# Fitting a minibinder to a DUF1667 protein

The binder covers a patch of strands, flanking loops and one helical face on its target, a DUF1667 domain-containing protein from Actinomycetota. This surface mixes nonpolar side chains with threonine hydroxyls and exposed backbone.

Target sequence: MAPKETIICIGCPLGCRVTVIQDKKGNVAGLKGAECKQGQKYVLEELKNPVRTLTATVPTGDEGFPLLPVRTSLSILKTLLKPVMVETARVKVKPPVKAGDVILKNVKRTGADLIATADWPGSTGEG

Starting binder, 65 residues: PPEFDPSGMTEEELFESAKEFAKENGLSAEEAAEVVAHALAKNAKKTGFTHEEANKILLKLFEEL

Predicted complex (target, then binder):
Amino acid sequence: MAPKETIICIGCPLGCRVTVIQDKKGNVAGLKGAECKQGQKYVLEELKNPVRTLTATVPTGDEGFPLLPVRTSLSILKTLLKPVMVETARVKVKPPVKAGDVILKNVKRTGADLIATADWPGSTGEG
Amino acid sequence: PPEFDPSGMTEEELFESAKEFAKENGLSAEEAAEVVAHALAKNAKKTGFTHEEANKILLKLFEEL
Repeated sequence: MAPKETIICIGCPLGCRVTVIQDKKGNVAGLKGAECKQGQKYVLEELKNPVRTLTATVPTGDEGFPLLPVRTSLSILKTLLKPVMVETARVKVKPPVKAGDVILKNVKRTGADLIATADWPGSTGEG
Repeated sequence: PPEFDPSGMTEEELFESAKEFAKENGLSAEEAAEVVAHALAKNAKKTGFTHEEANKILLKLFEEL
């Protein structure tokens, strides 16, 4: 069975929680909790323009720790995943890095930051 | 937390293995990508995957899952 998705409607102050019921291929089979036309329209637009919290890597230039895992701090449009991943090749990082540190603010003007998901203390013992 | 070992795999083998790993463990694309990204980072020296190759695999997971 396909997993359910819950989308919080931001089209009105009520903030309805809408559960999307999908078939095995990911097609919408139904909506639960949508109480108004605006909420239904909002949820269907989100399904047509899906969002993801992107996980990627950033090159460190350190032979002992070549890849730093990162993710976006917020969900971004699925169509922006590839442009953001291309941007990761240009990011410059220096140790030390702690998980949760902002690596690049407002990546590709998405409103989301790239944040580290692992520690990179560096190759020295001085920290 | 489920572990994923990319050792000895080509890019295509890794992608297919990651896809099966996600399905067997009921992981979303986001969850699978997180596990795989950390595995690639932890094993980067041993596997030799470049940043470009690692991100290509991760992007494919988001596209396929």

The binder meets this patch with helices 2 and 3. All structures and binding outcomes here are predictions, with no experimental measurements behind them. Each step applies replacements to the working design, the best binder so far. Target residues are marked as such; all others are the binder's.

## Step 1: E30S/H51T/L59D

What do short polar residues do at these interface positions?

Result: Computed binding goes down. S30 loses glutamate's hydrogen bond to the target T53 backbone, and T51 loses histidine's bonds to target T57 and T88. D59 trades nonpolar packing for a salt bridge with target K82, apparently too little compensation.

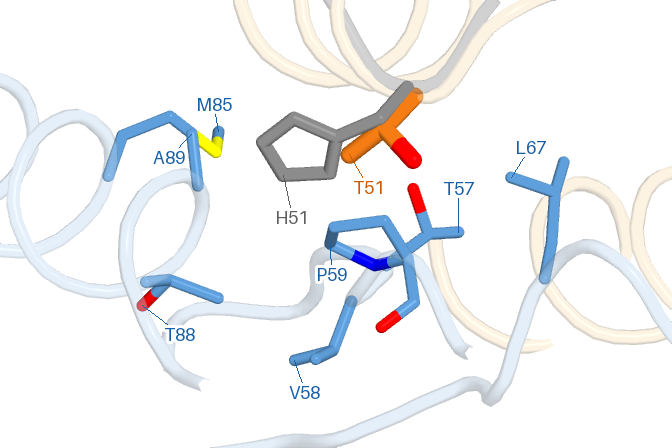
H51T near target T57, P59 and T88, with the old side chain gray, the new one orange and target residues blue. Throughout, dashed lines are the polar contacts of just the one model drawn; the text goes by what most predictions agree on, which may be fewer bonds.

## Step 2: A18G/H51Q/F62Y

How does glycine in helix 1 fare with an amide and a hydroxyl in helix 3?

Result: This is a better predicted binder and becomes the working design. Y62 adds hydrogen bonds to the backbone of target T53 and T55, which phenylalanine's ring cannot make. Q51 preserves the bonds to target T57 and T88 and reaches target L67. Either may help; position 18 makes no lasting contact.

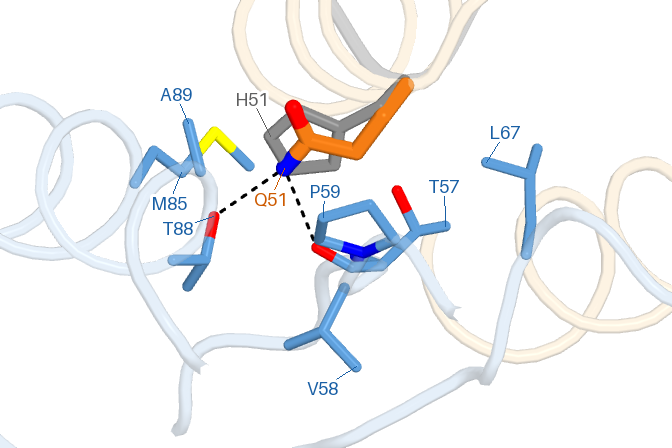
H51Q beside target T57, L67 and T88.

## Step 3: Q51Y/N55Q/Y62A

What if positions 51 and 55 grow while 62 shrinks?

Result: The variant ranks lower. Y51 bonds to the backbone of target M85 and A89 instead of target T57, while Q55 keeps asparagine's bonding partners. A62 gives up tyrosine's hydrogen bonds and most of its packing, a likely cost.

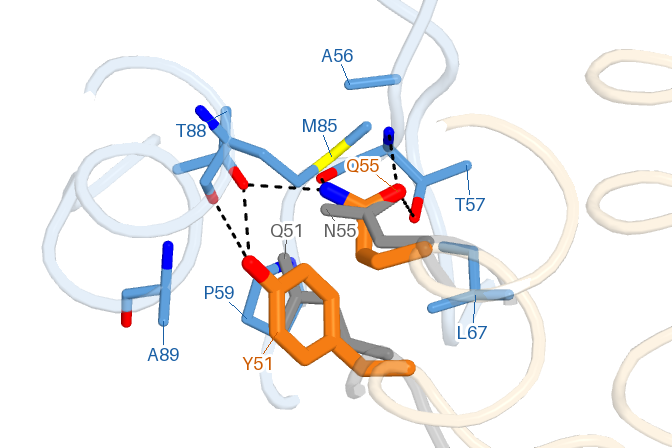
Q51Y/N55Q among target T57, M85, T88 and A89.

## Step 4: L59Y/Y62F

Does it matter where helix 3 carries its tyrosine?

Result: Predicted affinity decreases. Y59 adds contact with target L81, but F62 loses the bonds to target T53 and T55, suggesting that the hydroxyl matters at 62.

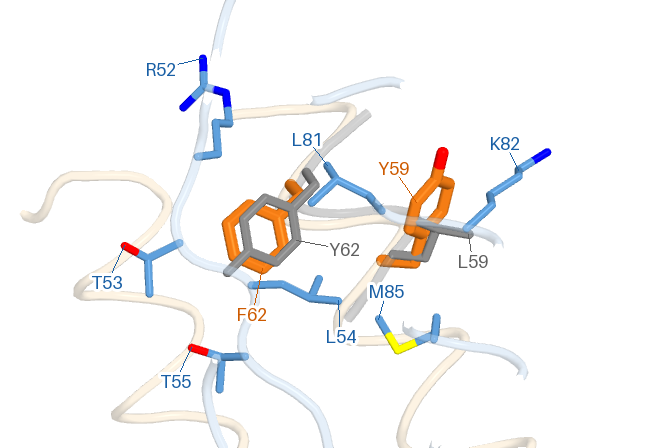
L59Y/Y62F with target T53, T55, L81 and K82.

## Step 5: E30P/N55Q/L58Y

What follows from proline in helix 2 and larger residues midway along helix 3?

Result: The design comes out behind in the prediction. P30 only grazes target T53, and Q55 loses asparagine's bonds to target T57. Y58 bonds to that threonine instead, seemingly without making up the loss.

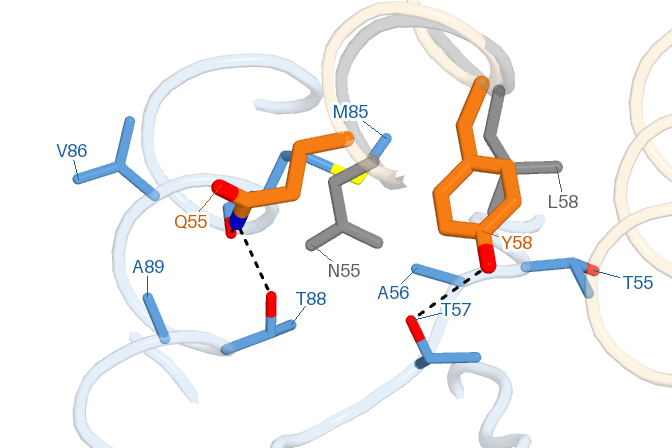
N55Q/L58Y near target A56, T57 and M85.

## Step 6: F49A/N55W

Suppose a loop loses a ring and helix 3 gains one?

Result: Computed binding falls sharply. Position 49 skims target L67 either way. W55 rests against target M85 and V86 but forfeits the bonds to target T57 and T88, which probably suit a compact amide.

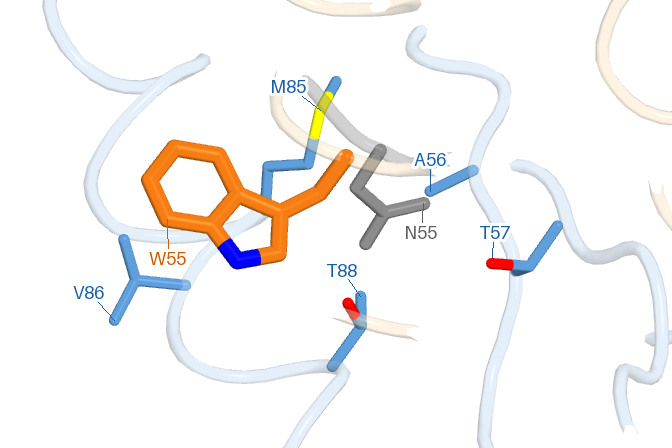
N55W beside target T57, M85, V86 and T88.

## Step 7: L14T/E64A

Do replacements outside the interface matter?

Result: Predicted affinity increases, and both are carried forward. Neither position, in helices 1 and 3, holds a target contact before or after. K45 now meets target G64 and Y62 meets target M85, but the contacts offer no direct explanation.

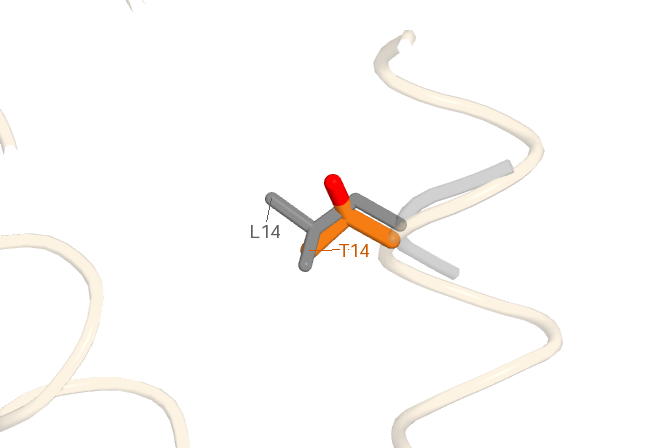
L14T, with no target residue close enough to draw.

## Step 8: K42R/T50S

What about conservative replacements in helix 2 and the following loop?

Result: The ranking is essentially unchanged, so the working design stays. Neither lysine nor arginine at 42 engages the target steadily, and S50, like threonine, only brushes target L67.

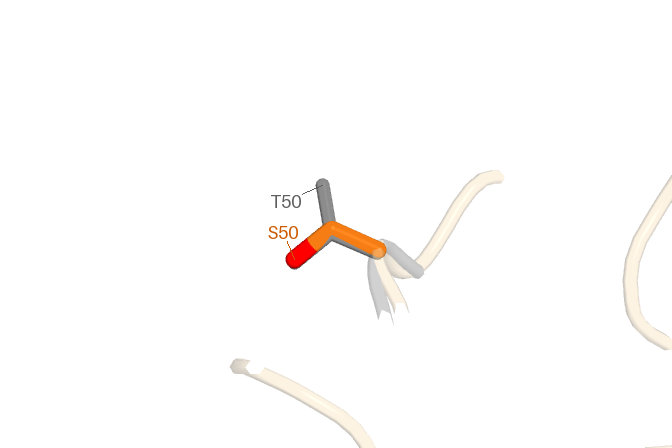
T50S, with no target residue in drawing range.

## Step 9: D5N/F21M/T50S

How does T50S fare alongside replacements in the opening loop and helix 1?

Result: This combination ranks higher and becomes the working design. Contacts do not explain why: positions 5 and 21 stay off the interface, S50 remains peripheral, and Y62 loses contact with target M85.

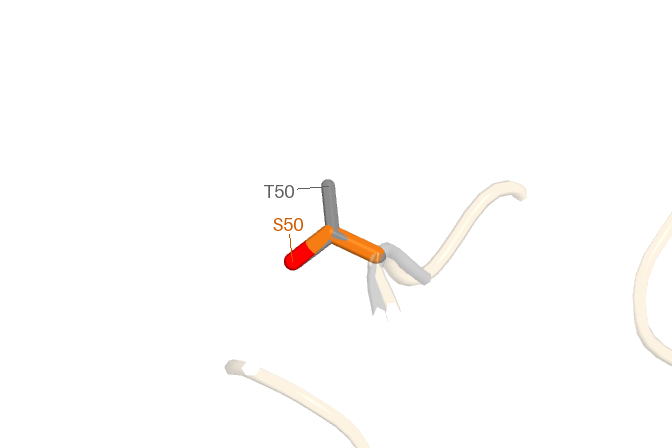
T50S, shown without any nearby target residue.

## Step 10: A37F/H38N/A54L

What happens when alanines at the interface grow and histidine becomes asparagine?

Result: This is a much poorer predicted binder. F37 and the binder's L54 gain packing against target T57, but N38 loses histidine's bonds to target T117 and its contact with target P69. A41 and A44 also lose packing, so the added bulk may displace helix 2.

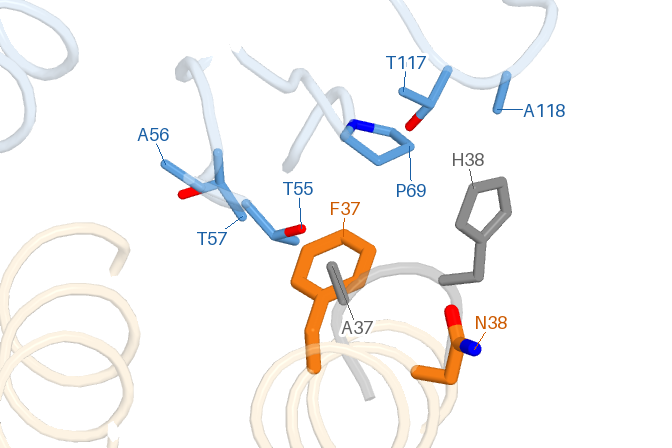
A37F/H38N near target T57, P69 and T117.

## Step 11: E34D/F49N/L58F

How do a shorter acid, a polar loop residue and a ring at 58 combine?

Result: The variant ranks far lower. Positions 34 and 49 remain marginal contacts. F58 extends beyond leucine's partner, target A56, to target T57 and M85, while A44 loses target L67. Crowding is possible, though the contacts hardly explain so large a drop.

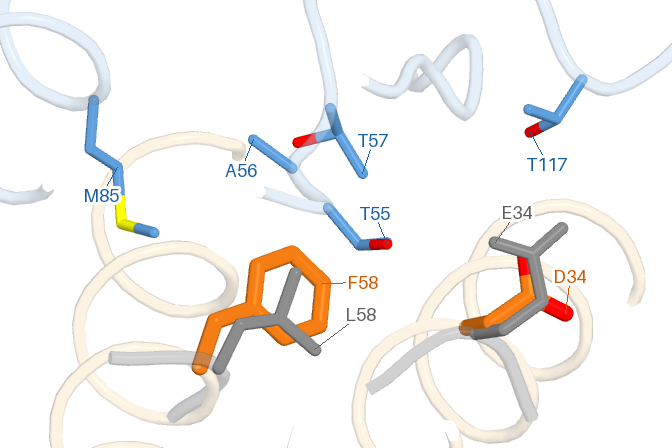
E34D/L58F with target T55, A56, T57 and M85.

## Step 12: E34D/K45R/F49V

What if E34D instead accompanies arginine at 45 and valine at 49?

Result: Computed binding holds about level, and nothing is carried forward. R45 loosens lysine's contact with target G64, while D34 and V49 remain marginal. E34D alone therefore seems unlikely to explain step 11.

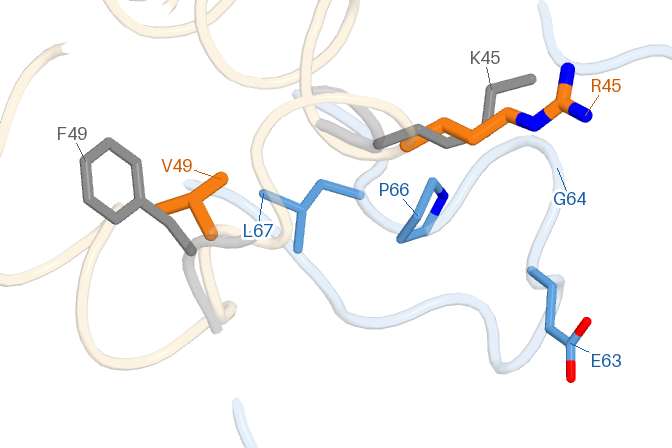
K45R/F49V beside target E63, G64, P66 and L67.

## Step 13: A33G/Q51Y/L59F

How does glycine in helix 2 pair with new rings in helix 3?

Result: Predicted affinity decreases steeply. G33 lacks the methyl that lies against target T55, and Y51 again loses the backbone bond to target T57. F59 adds contact with target L81, apparently too little to offset these losses.

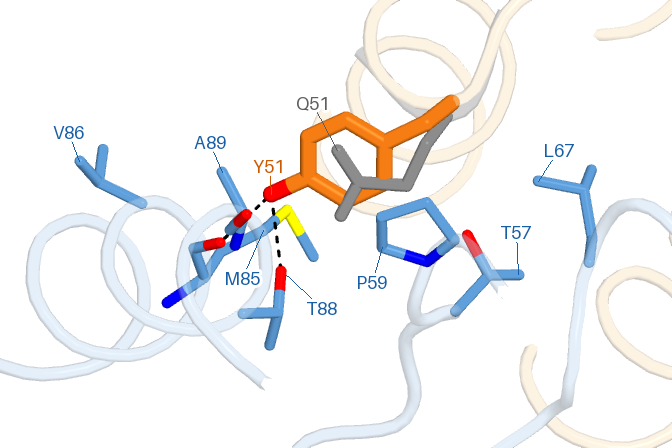
Q51Y among target T57, M85, T88 and A89.

## Step 14: E34S/Q51F/A54S

What does phenylalanine at 51 do alongside serines at the interface margin?

Result: The design falls behind in the prediction. F51 still touches target P59 and A89 but has no polar group for target T57 or T88, the likeliest cost. Both serines, like their predecessors, make only glancing contact.

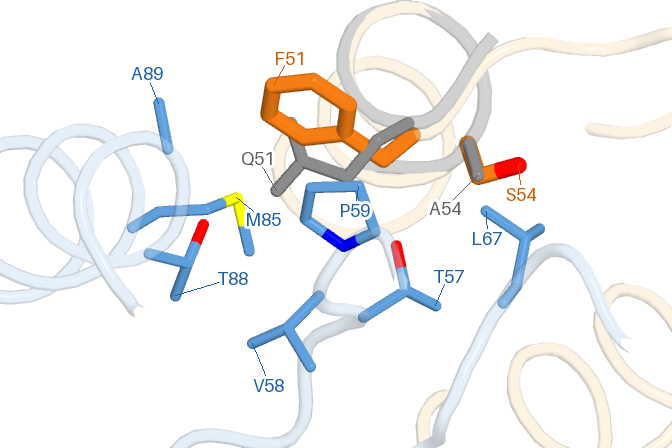
Q51F/A54S near target T57, P59 and A89.

## Step 15: E30K/E34M/L59R

How does the target receive a more positive binding face?

Result: Computed binding goes down substantially. K30 loses the backbone bond to target T53, M34 stays marginal, and R59 retains leucine's partners, target K82 and M85. Repulsion from target R52 and K82 may contribute.

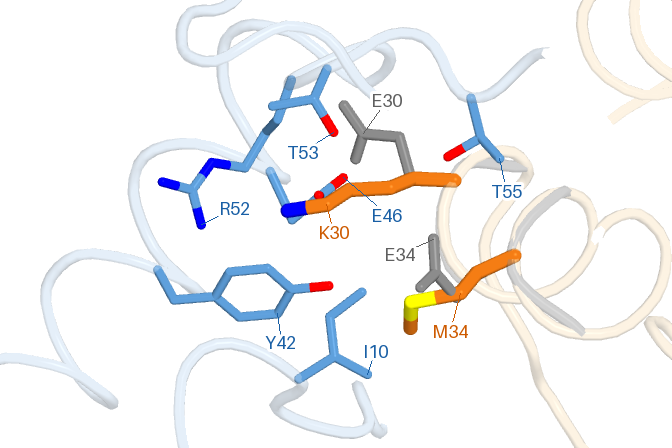
E30K/E34M near target R52, T53 and T55, with the old binder overlaid on the new pose.

## Step 16: E30R/A44L/N55L

What comes of arginine at 30 with leucines at 44 and 55?

Result: The variant comes out far behind in the prediction. R30 loses the bond to target T53 and approaches the like charge of target R71. L44 keeps alanine's partners, but L55 cannot reproduce asparagine's bonds to target T57 and T88. Q51 also loses its bond to target T88.

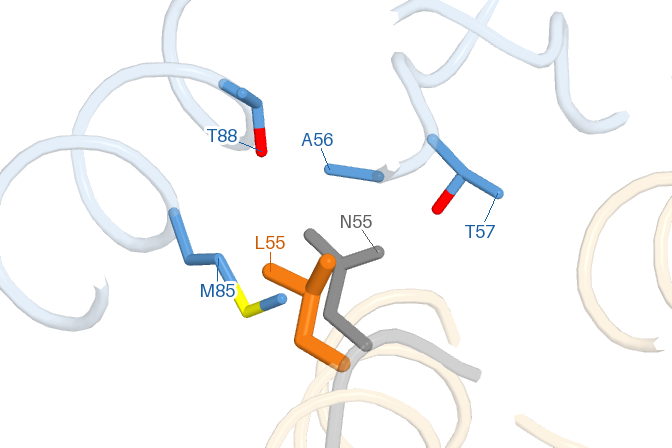
N55L beside target A56, T57, M85 and T88.

## The final design: D5N/L14T/A18G/F21M/T50S/H51Q/F62Y/E64A

The best design combines steps 2, 7 and 9 and is a far better predicted binder than the start, with a confidently modelled interface.

Final sequence: PPEFNPSGMTEEETFESGKEMAKENGLSAEEAAEVVAHALAKNAKKTGFSQEEANKILLKLYEAL

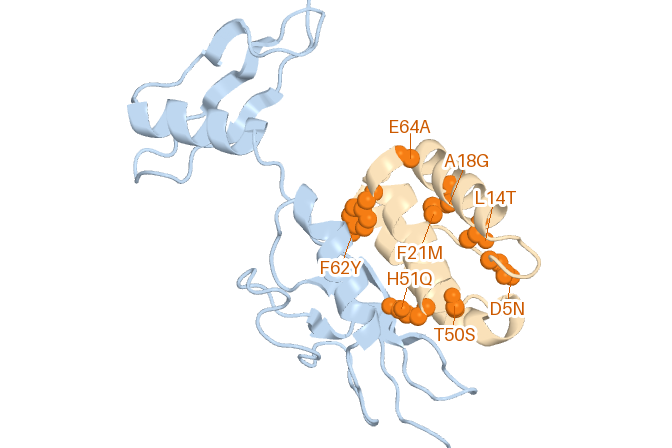
The final complex, with the target pale blue, the binder pale orange and side chains that differ from the start as orange spheres.

Because replacements come in groups, preferences at single positions are inferences. The predictions favor side chains that hydrogen-bond to the target's backbone and threonines. On helix 3, these are the amides of Q51 and N55 for target T57 and T88, and the hydroxyl of Y62 for target T53 and T55. On helix 2, they are E30 for target T53 and H38 for target T117.

Around these, the predictions favor modest nonpolar packing: A33 against target T55, A41 and A44 around target L67, L58 against target A56, and L59 against target K82 and M85. They disfavor designs with positive charge at 30, phenylalanine or tyrosine at 51, nonpolar residues at 55, or rings at 37, 58 and 59.